# Side-chain changes in a minibinder against a 23S rRNA-intervening sequence protein

The target is a 23S rRNA-intervening sequence protein from Burkholderiales. Its site is a helical surface where valines and leucines lie among polar and charged side chains.

Target sequence: MAIHSDLPIYRTGVQLLNLAVRAQVQMPRELKRQMGDKITQNCVDILELMALANAAQKQHRAEYLQALLTKQRAVTVMLRVVFDMRRLSPKLWAESVELLGSIGRQAGGWLKSADRKAPAA

Starting minibinder, 64 residues: SEQEEIEKEMLEVVLSLEGLIMFKWMLKAYKGEANLDELYKKFSPEQVEEVRKKFNRVIKLLNQ

Predicted structure:
């Protein structure tokens, strides 16, 4: 069984968590509490769901991947709101689109083949 | 820079399943949604304290 930290999707998820921290640093104090904390927690939850999906049996794997995709969409929406408020730099927004898009594509592909372990890179 | 070092330490913590579990729980406890004492039931004080030091630096960044 592959260790979750070797999965390409997991490595992308760690980059997303690092981005969430950088984004939160850019936010004014009120927004850190209302949006930043939620974004960061969801990114941690995404990593956990990747690890659970990697270890799971077939029927539970699909559930974890669906939950992962729900959180990936939530992070996308929250970061878009922060960007639209002019509280996220264009550079960080562009990076987030890349990372979230990659996670979405990898998790979606993994969900379609949920009777297999994580796809190779 | 200090921020880059803290981001690197966060990466090191979450690469292991144990580190990820502890980091997630500490974040919940920070928000008042969990009891940090529960970690000492599953992990040694040395393991918890090592992650807690790194977690505290991340929280400091998040709240600056």
């Amino acid at each position: 069984m592959a260790i979750h930290s070797d999965l390409p999707i997991y490595r992308t998820g760690v980059q997303l968590l690092n981005l969430a921290v950088r984004a939160q640093v850019q936010m004014p104090r009120e927004l850190k509490r209302q949006m930043g904390d939620k974004i960061t927690q969801n990114c941690v939850d995404i990593l956990e769901l990747m690890a659970l999906a990697n270890a799971a049996q077939k029927q539970h794997r699909a559930e974890y991947l669906q939950a992962l995709l729900t959180k990936q969409r939530a992070v996308t929406v929250m970061l878009r709101v922060v960007f639209d408020m002019r509280r996220l730099s264009p550079k960080l927004w562009a990076e987030s689109v890349e990372l979230l898009g990659s996670i979405g594509r990898q998790a979606g592909g993994w969900l379609k083949s949920a009777d297999r372990k994580a796809p190779a890179a | 820079s200090e921020q880059e070092e803290i981001e690197k330490e966060m990466l090191e913590v979450v690469l292991s399943l144990e580190g990820l579990i502890m980091f997630k729980w500490m974040l919940k406890a920070y928000k008042g949604e969990a009891n940090l004492d529960e970690l000492y039931k599953k992990f040694s004080p040395e393991q918890v304290e090592e992650v807690r030091k790194k977690f505290n630096r991340v929280i400091k960044l998040l709240n600056q």

Each mutant is compared with the baseline, the best design up to that point. All structures and binding effects here are computed estimates, and confirming them would take experiments.

## Binder helix 2 and the surface around target V44

F23H comes out behind the starting design in the prediction. Binder F23 rests against target V44, and with histidine there the binder cannot be placed reliably. A smaller, more polar ring is probably a poorer partner for valine, and F23 stays.

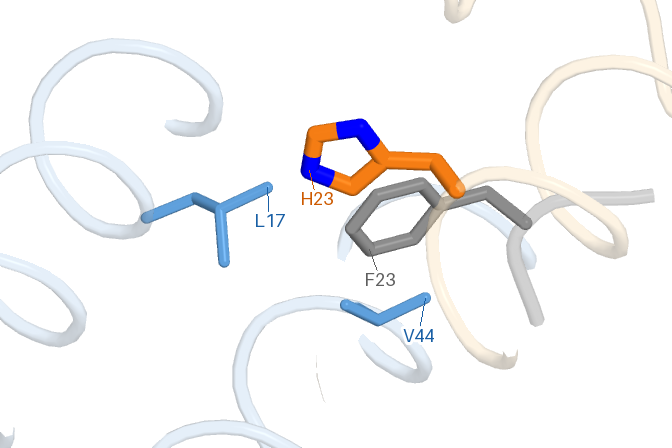
F23H beside target L17 and V44, with the old side chain in gray, the new one in orange and target residues in blue. Throughout, dashed lines are the polar contacts of just the one model drawn; some don't hold up in repeat predictions, and the text doesn't count them.

K24T also falls behind. In the starting design, binder K24 lies against target V44 and E48 and forms salt bridges with D45 and E48. The mutant's pose is uncertain, but a short, neutral threonine would be expected to lack both the reach and the charge that suit this acidic patch.

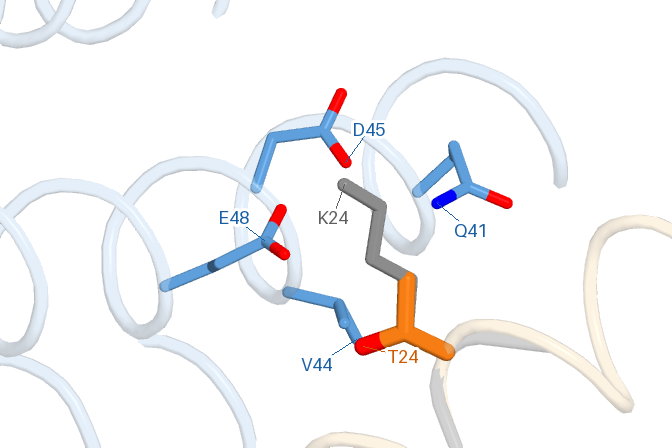
K24T laid onto the baseline pose, with target Q41, V44, D45 and E48.

The prediction puts L20M behind the baseline. Binder L20 nestles against target L47 and E48, while the methionine mutant yields no dependable pose. Methionine is hydrophobic too, but unbranched and more flexible, which suggests that hydrophobicity alone is not enough here.

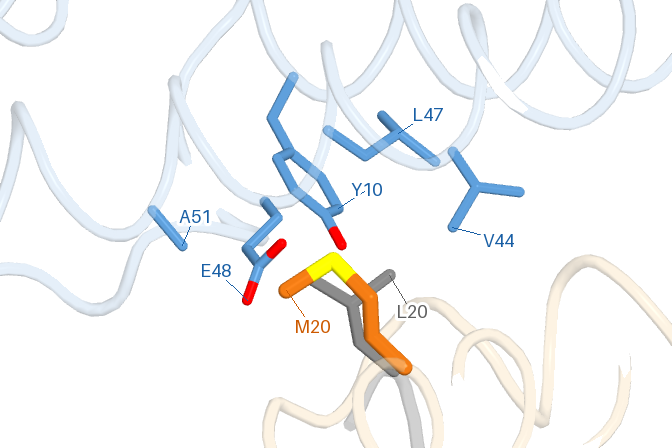
L20M with target Y10, V44, L47, E48 and A51.

L20V comes out behind as well. Valine is a carbon shorter than leucine and may not reach target L47 and E48, although the modelled complex is too uncertain to show this.

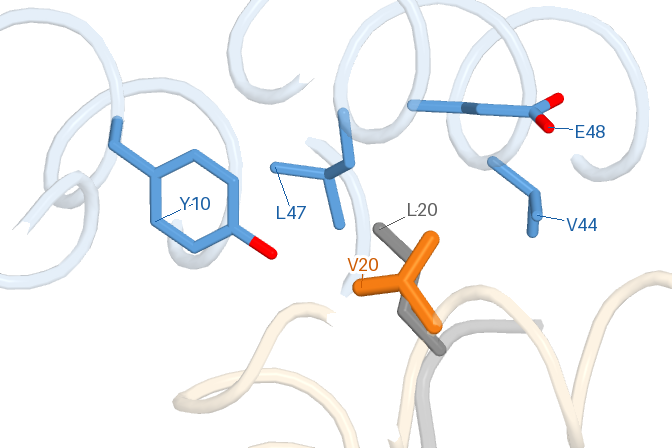
L20V with target Y10, V44, L47 and E48.

With L20R, the design lands behind the baseline. Arginine could in principle pair with target E48, but no trustworthy pose emerges. Putting a charge where leucine covers target L47 is a plausible cost. The starting design remains the baseline.

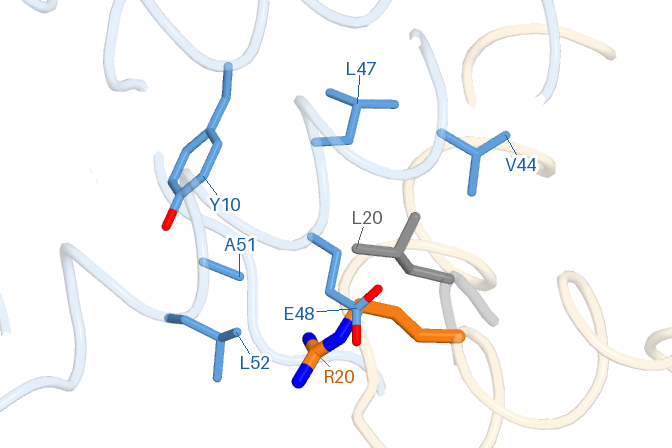
L20R with target Y10, V44, L47, E48, A51 and L52.

## Binder helix 4 and the contacts from helices 1 and 2

L62I comes out far ahead in the prediction and becomes the baseline. Near the end of binder helix 4, isoleucine keeps leucine's packing against target V21 and Q24 and adds a backbone hydrogen bond to target K32. Over on helix 1, binder V14 gains contact with target L17. The two side chains are isomers, so the benefit probably comes from shape: branching closer to the backbone may let the binder settle differently against the site.

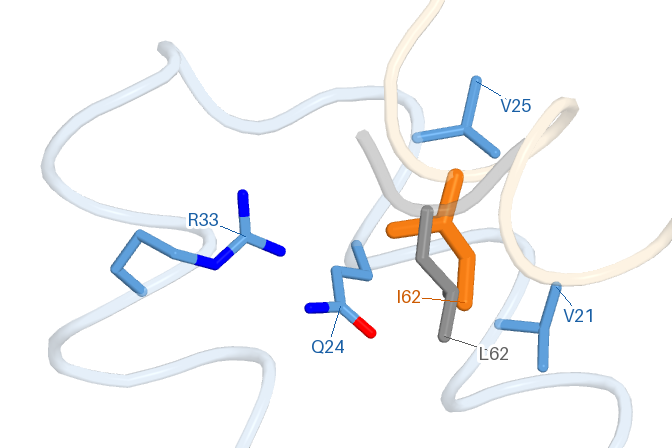
L62I with target V21, Q24, V25 and R33.

E7I comes out about level with this baseline and is not carried forward. On binder helix 1, E7 lies against target N18 and R22, whereas isoleucine meets N18 and V21. Binder M10 also loses target N18, and binder V14 loses target V14. The new hydrophobic contact may simply offset the packing given up.

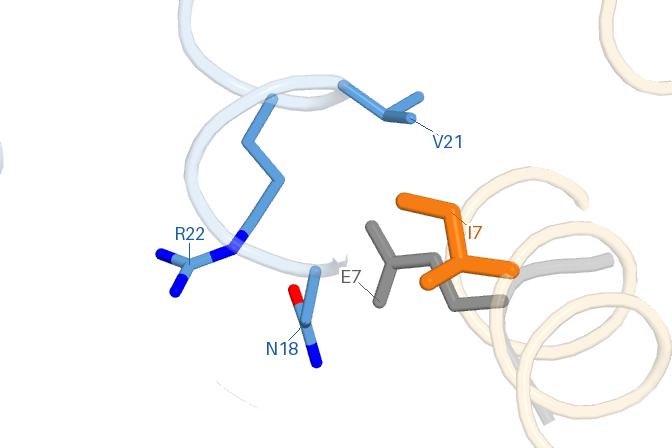
E7I with target N18, V21 and R22.

Y30R ends up behind in the prediction. In the baseline, Y30 on binder helix 2 only grazes target R33 and D37. Arginine forms a salt bridge with D37, but binder N63 loses its hydrogen bond to target R33. The new ion pair apparently does not repay the disturbance, perhaps because it brings another positive charge near R33.

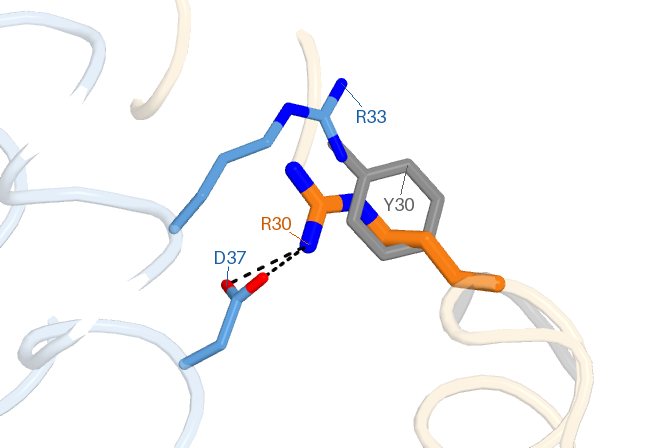
Y30R with target R33 and D37.

L20F falls far behind the baseline. Leucine's fit against target L47 and E48 gives way to a complex with no reliable arrangement. A rigid aromatic ring may be too bulky for the space that leucine fills.

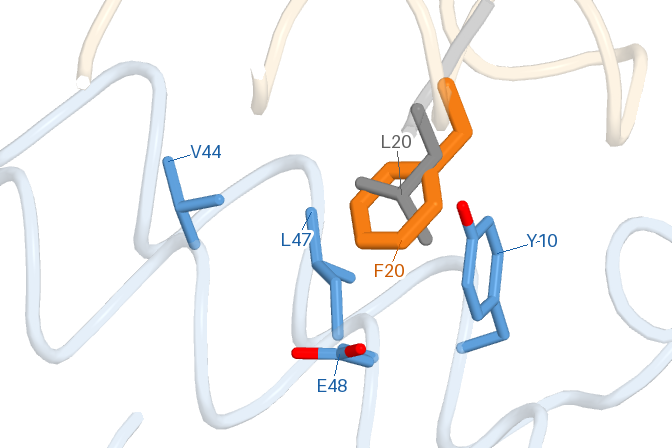
L20F with target Y10, V44, L47 and E48.

For L61A, the prediction places the mutant far behind. L61 on binder helix 4 covers target V25, which alanine hardly reaches. The effects extend to helix 1: binder Q3 picks up target R22, but binder E7 loses it, and binder V14 loses target L17 and L47. The leucine seems both to supply a hydrophobic contact and to help seat the rest of the binder.

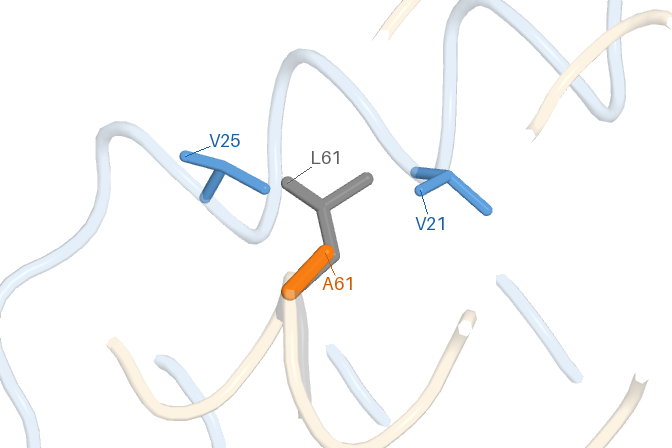
L61A with target V21 and V25.

L20W comes out far behind, leaving the L62I design as the baseline. The mutant cannot be positioned with confidence, so its contacts are unknown. Together with phenylalanine, tryptophan suggests that large rings suit the surface at target L47 and E48 even less than the other replacements do.

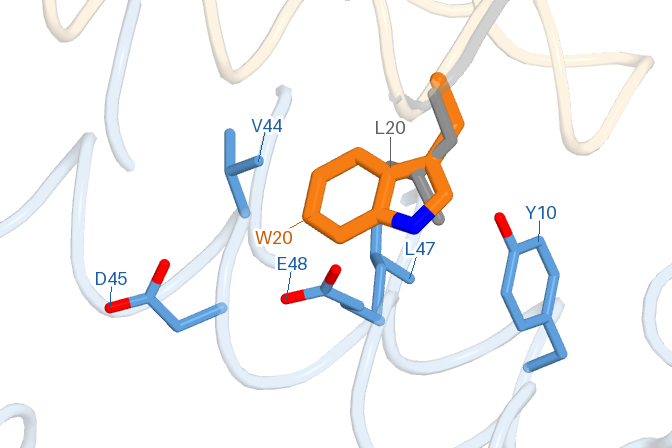
L20W laid onto the baseline pose, with target Y10, V44, D45, L47 and E48.

## The target surface from V21 to R33

E7L comes out ahead in the prediction, making E7L+L62I the baseline. Binder L7 reaches target V21 and keeps R22, while both it and binder M10 give up target N18. Isoleucine at this position also reaches V21, but loses R22 and the contact between binder V14 and target V14. Leucine's advantage may be that it adds hydrophobic packing while preserving both.

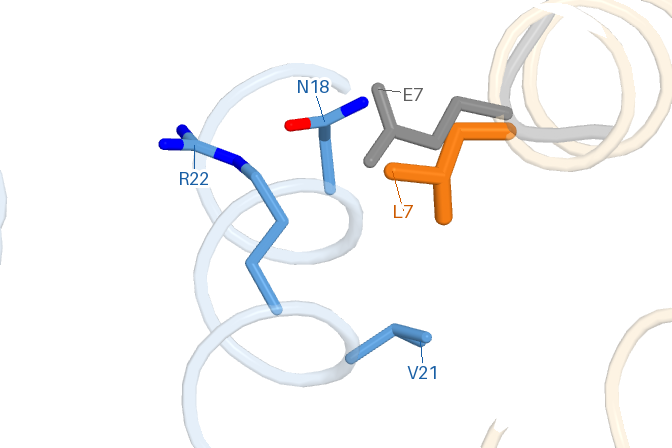
E7L with target N18, V21 and R22.

V58A drops behind the new baseline. V58 on binder helix 4 sits against target V21, whereas alanine holds no consistent contact with the target. Removing valine's methyl groups probably leaves a gap in the hydrophobic cluster around V21, and V58 stays.

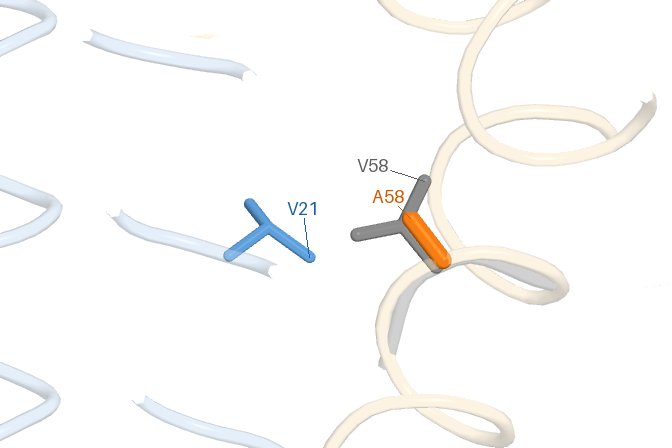
V58A with target V21.

N63W finishes roughly even with the baseline and is set aside. At the end of binder helix 4, N63 hydrogen-bonds to target R33. Tryptophan instead lies against target R29, K32 and R33, and binder L27 gains target V44. Those long, basic side chains offer surface for a ring, but the added packing appears to be worth about as much as the polar contact it replaces.

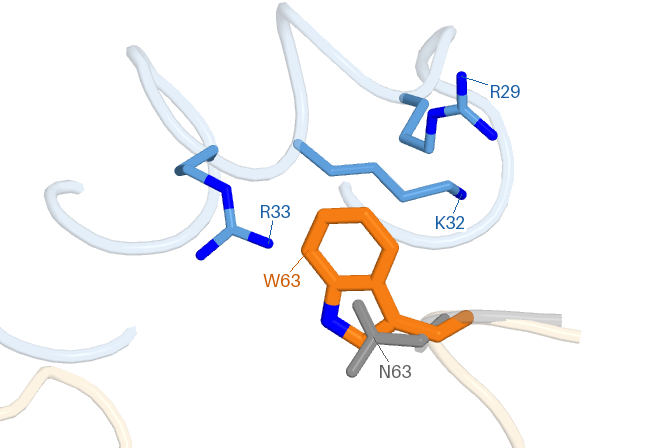
N63W with target R29, K32 and R33.

## The target surface from H4 to N18

L11E moves ahead in the prediction and joins the baseline. L11 on binder helix 1 touches target V14 and N18. Glutamate keeps the V14 contact and forms a hydrogen bond to N18, and binder L7 and M10 now pack against N18 too. Glutamate plausibly suits this mixed surface because its methylene groups can lie on the valine while its carboxylate accepts a hydrogen bond from the amide.

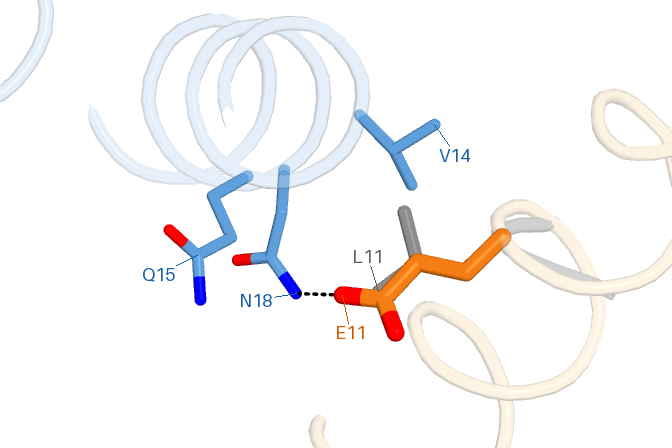
L11E with target V14, Q15 and N18.

L17G comes out neither ahead nor behind, and the baseline keeps leucine. L17, early in binder helix 2, leans on target H4, which glycine only brushes. That contact seems to add little to predicted binding, or glycine's backbone freedom may compensate for its loss.

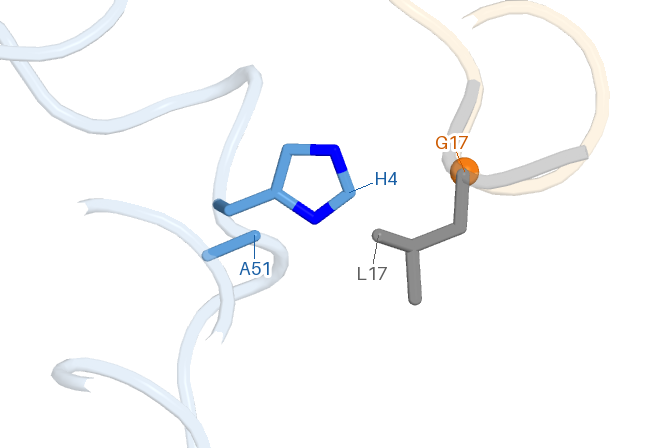
L17G with target H4 and A51.

## The whole interface

The best design overall is E7L+L11E+L62I, which comes out far ahead of the start in the prediction and has a confidently modelled interface.

Final sequence: SEQEEILKEMEEVVLSLEGLIMFKWMLKAYKGEANLDELYKKFSPEQVEEVRKKFNRVIKLINQ

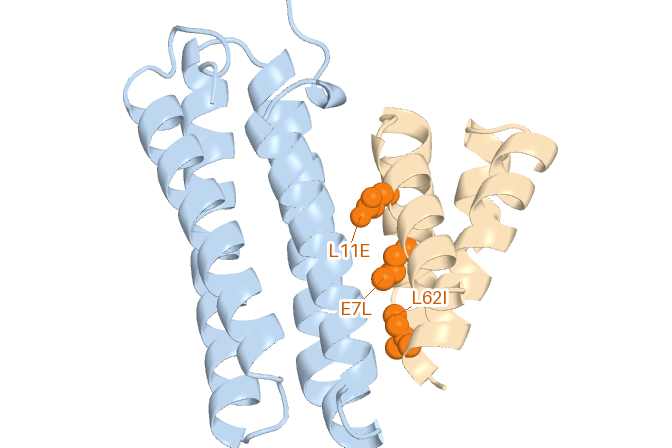
The final complex, with the target in pale blue, the binder in pale orange and the side chains changed by E7L+L11E+L62I as orange spheres.

The predictions favor a cluster of aliphatic side chains over target V21 and V25, supplied by binder L7, V58, L61 and I62. Branching matters here: leucine is preferred at position 7 and isoleucine at 62. Beside the cluster, binder M10 and V14 cover target L17 in the model, though neither is varied, and position 11 favors a glutamate that can both pack on target V14 and hydrogen-bond to N18.

On binder helix 2, the predictions favor leucine at 20 against target L47 and E48, phenylalanine at 23 against target V44, and a long, positive lysine at 24 beside target E48. Binder positions 17 and 63 each tolerate the very different side chain tried there.

The changes to avoid, by these predictions, are trimming binder V58 or especially L61 to alanine, placing histidine at 23 or threonine at 24, and introducing arginine at 30 despite its salt bridge. Binder L20 is best left alone, since every replacement tried comes out behind, the large aromatic rings most of all.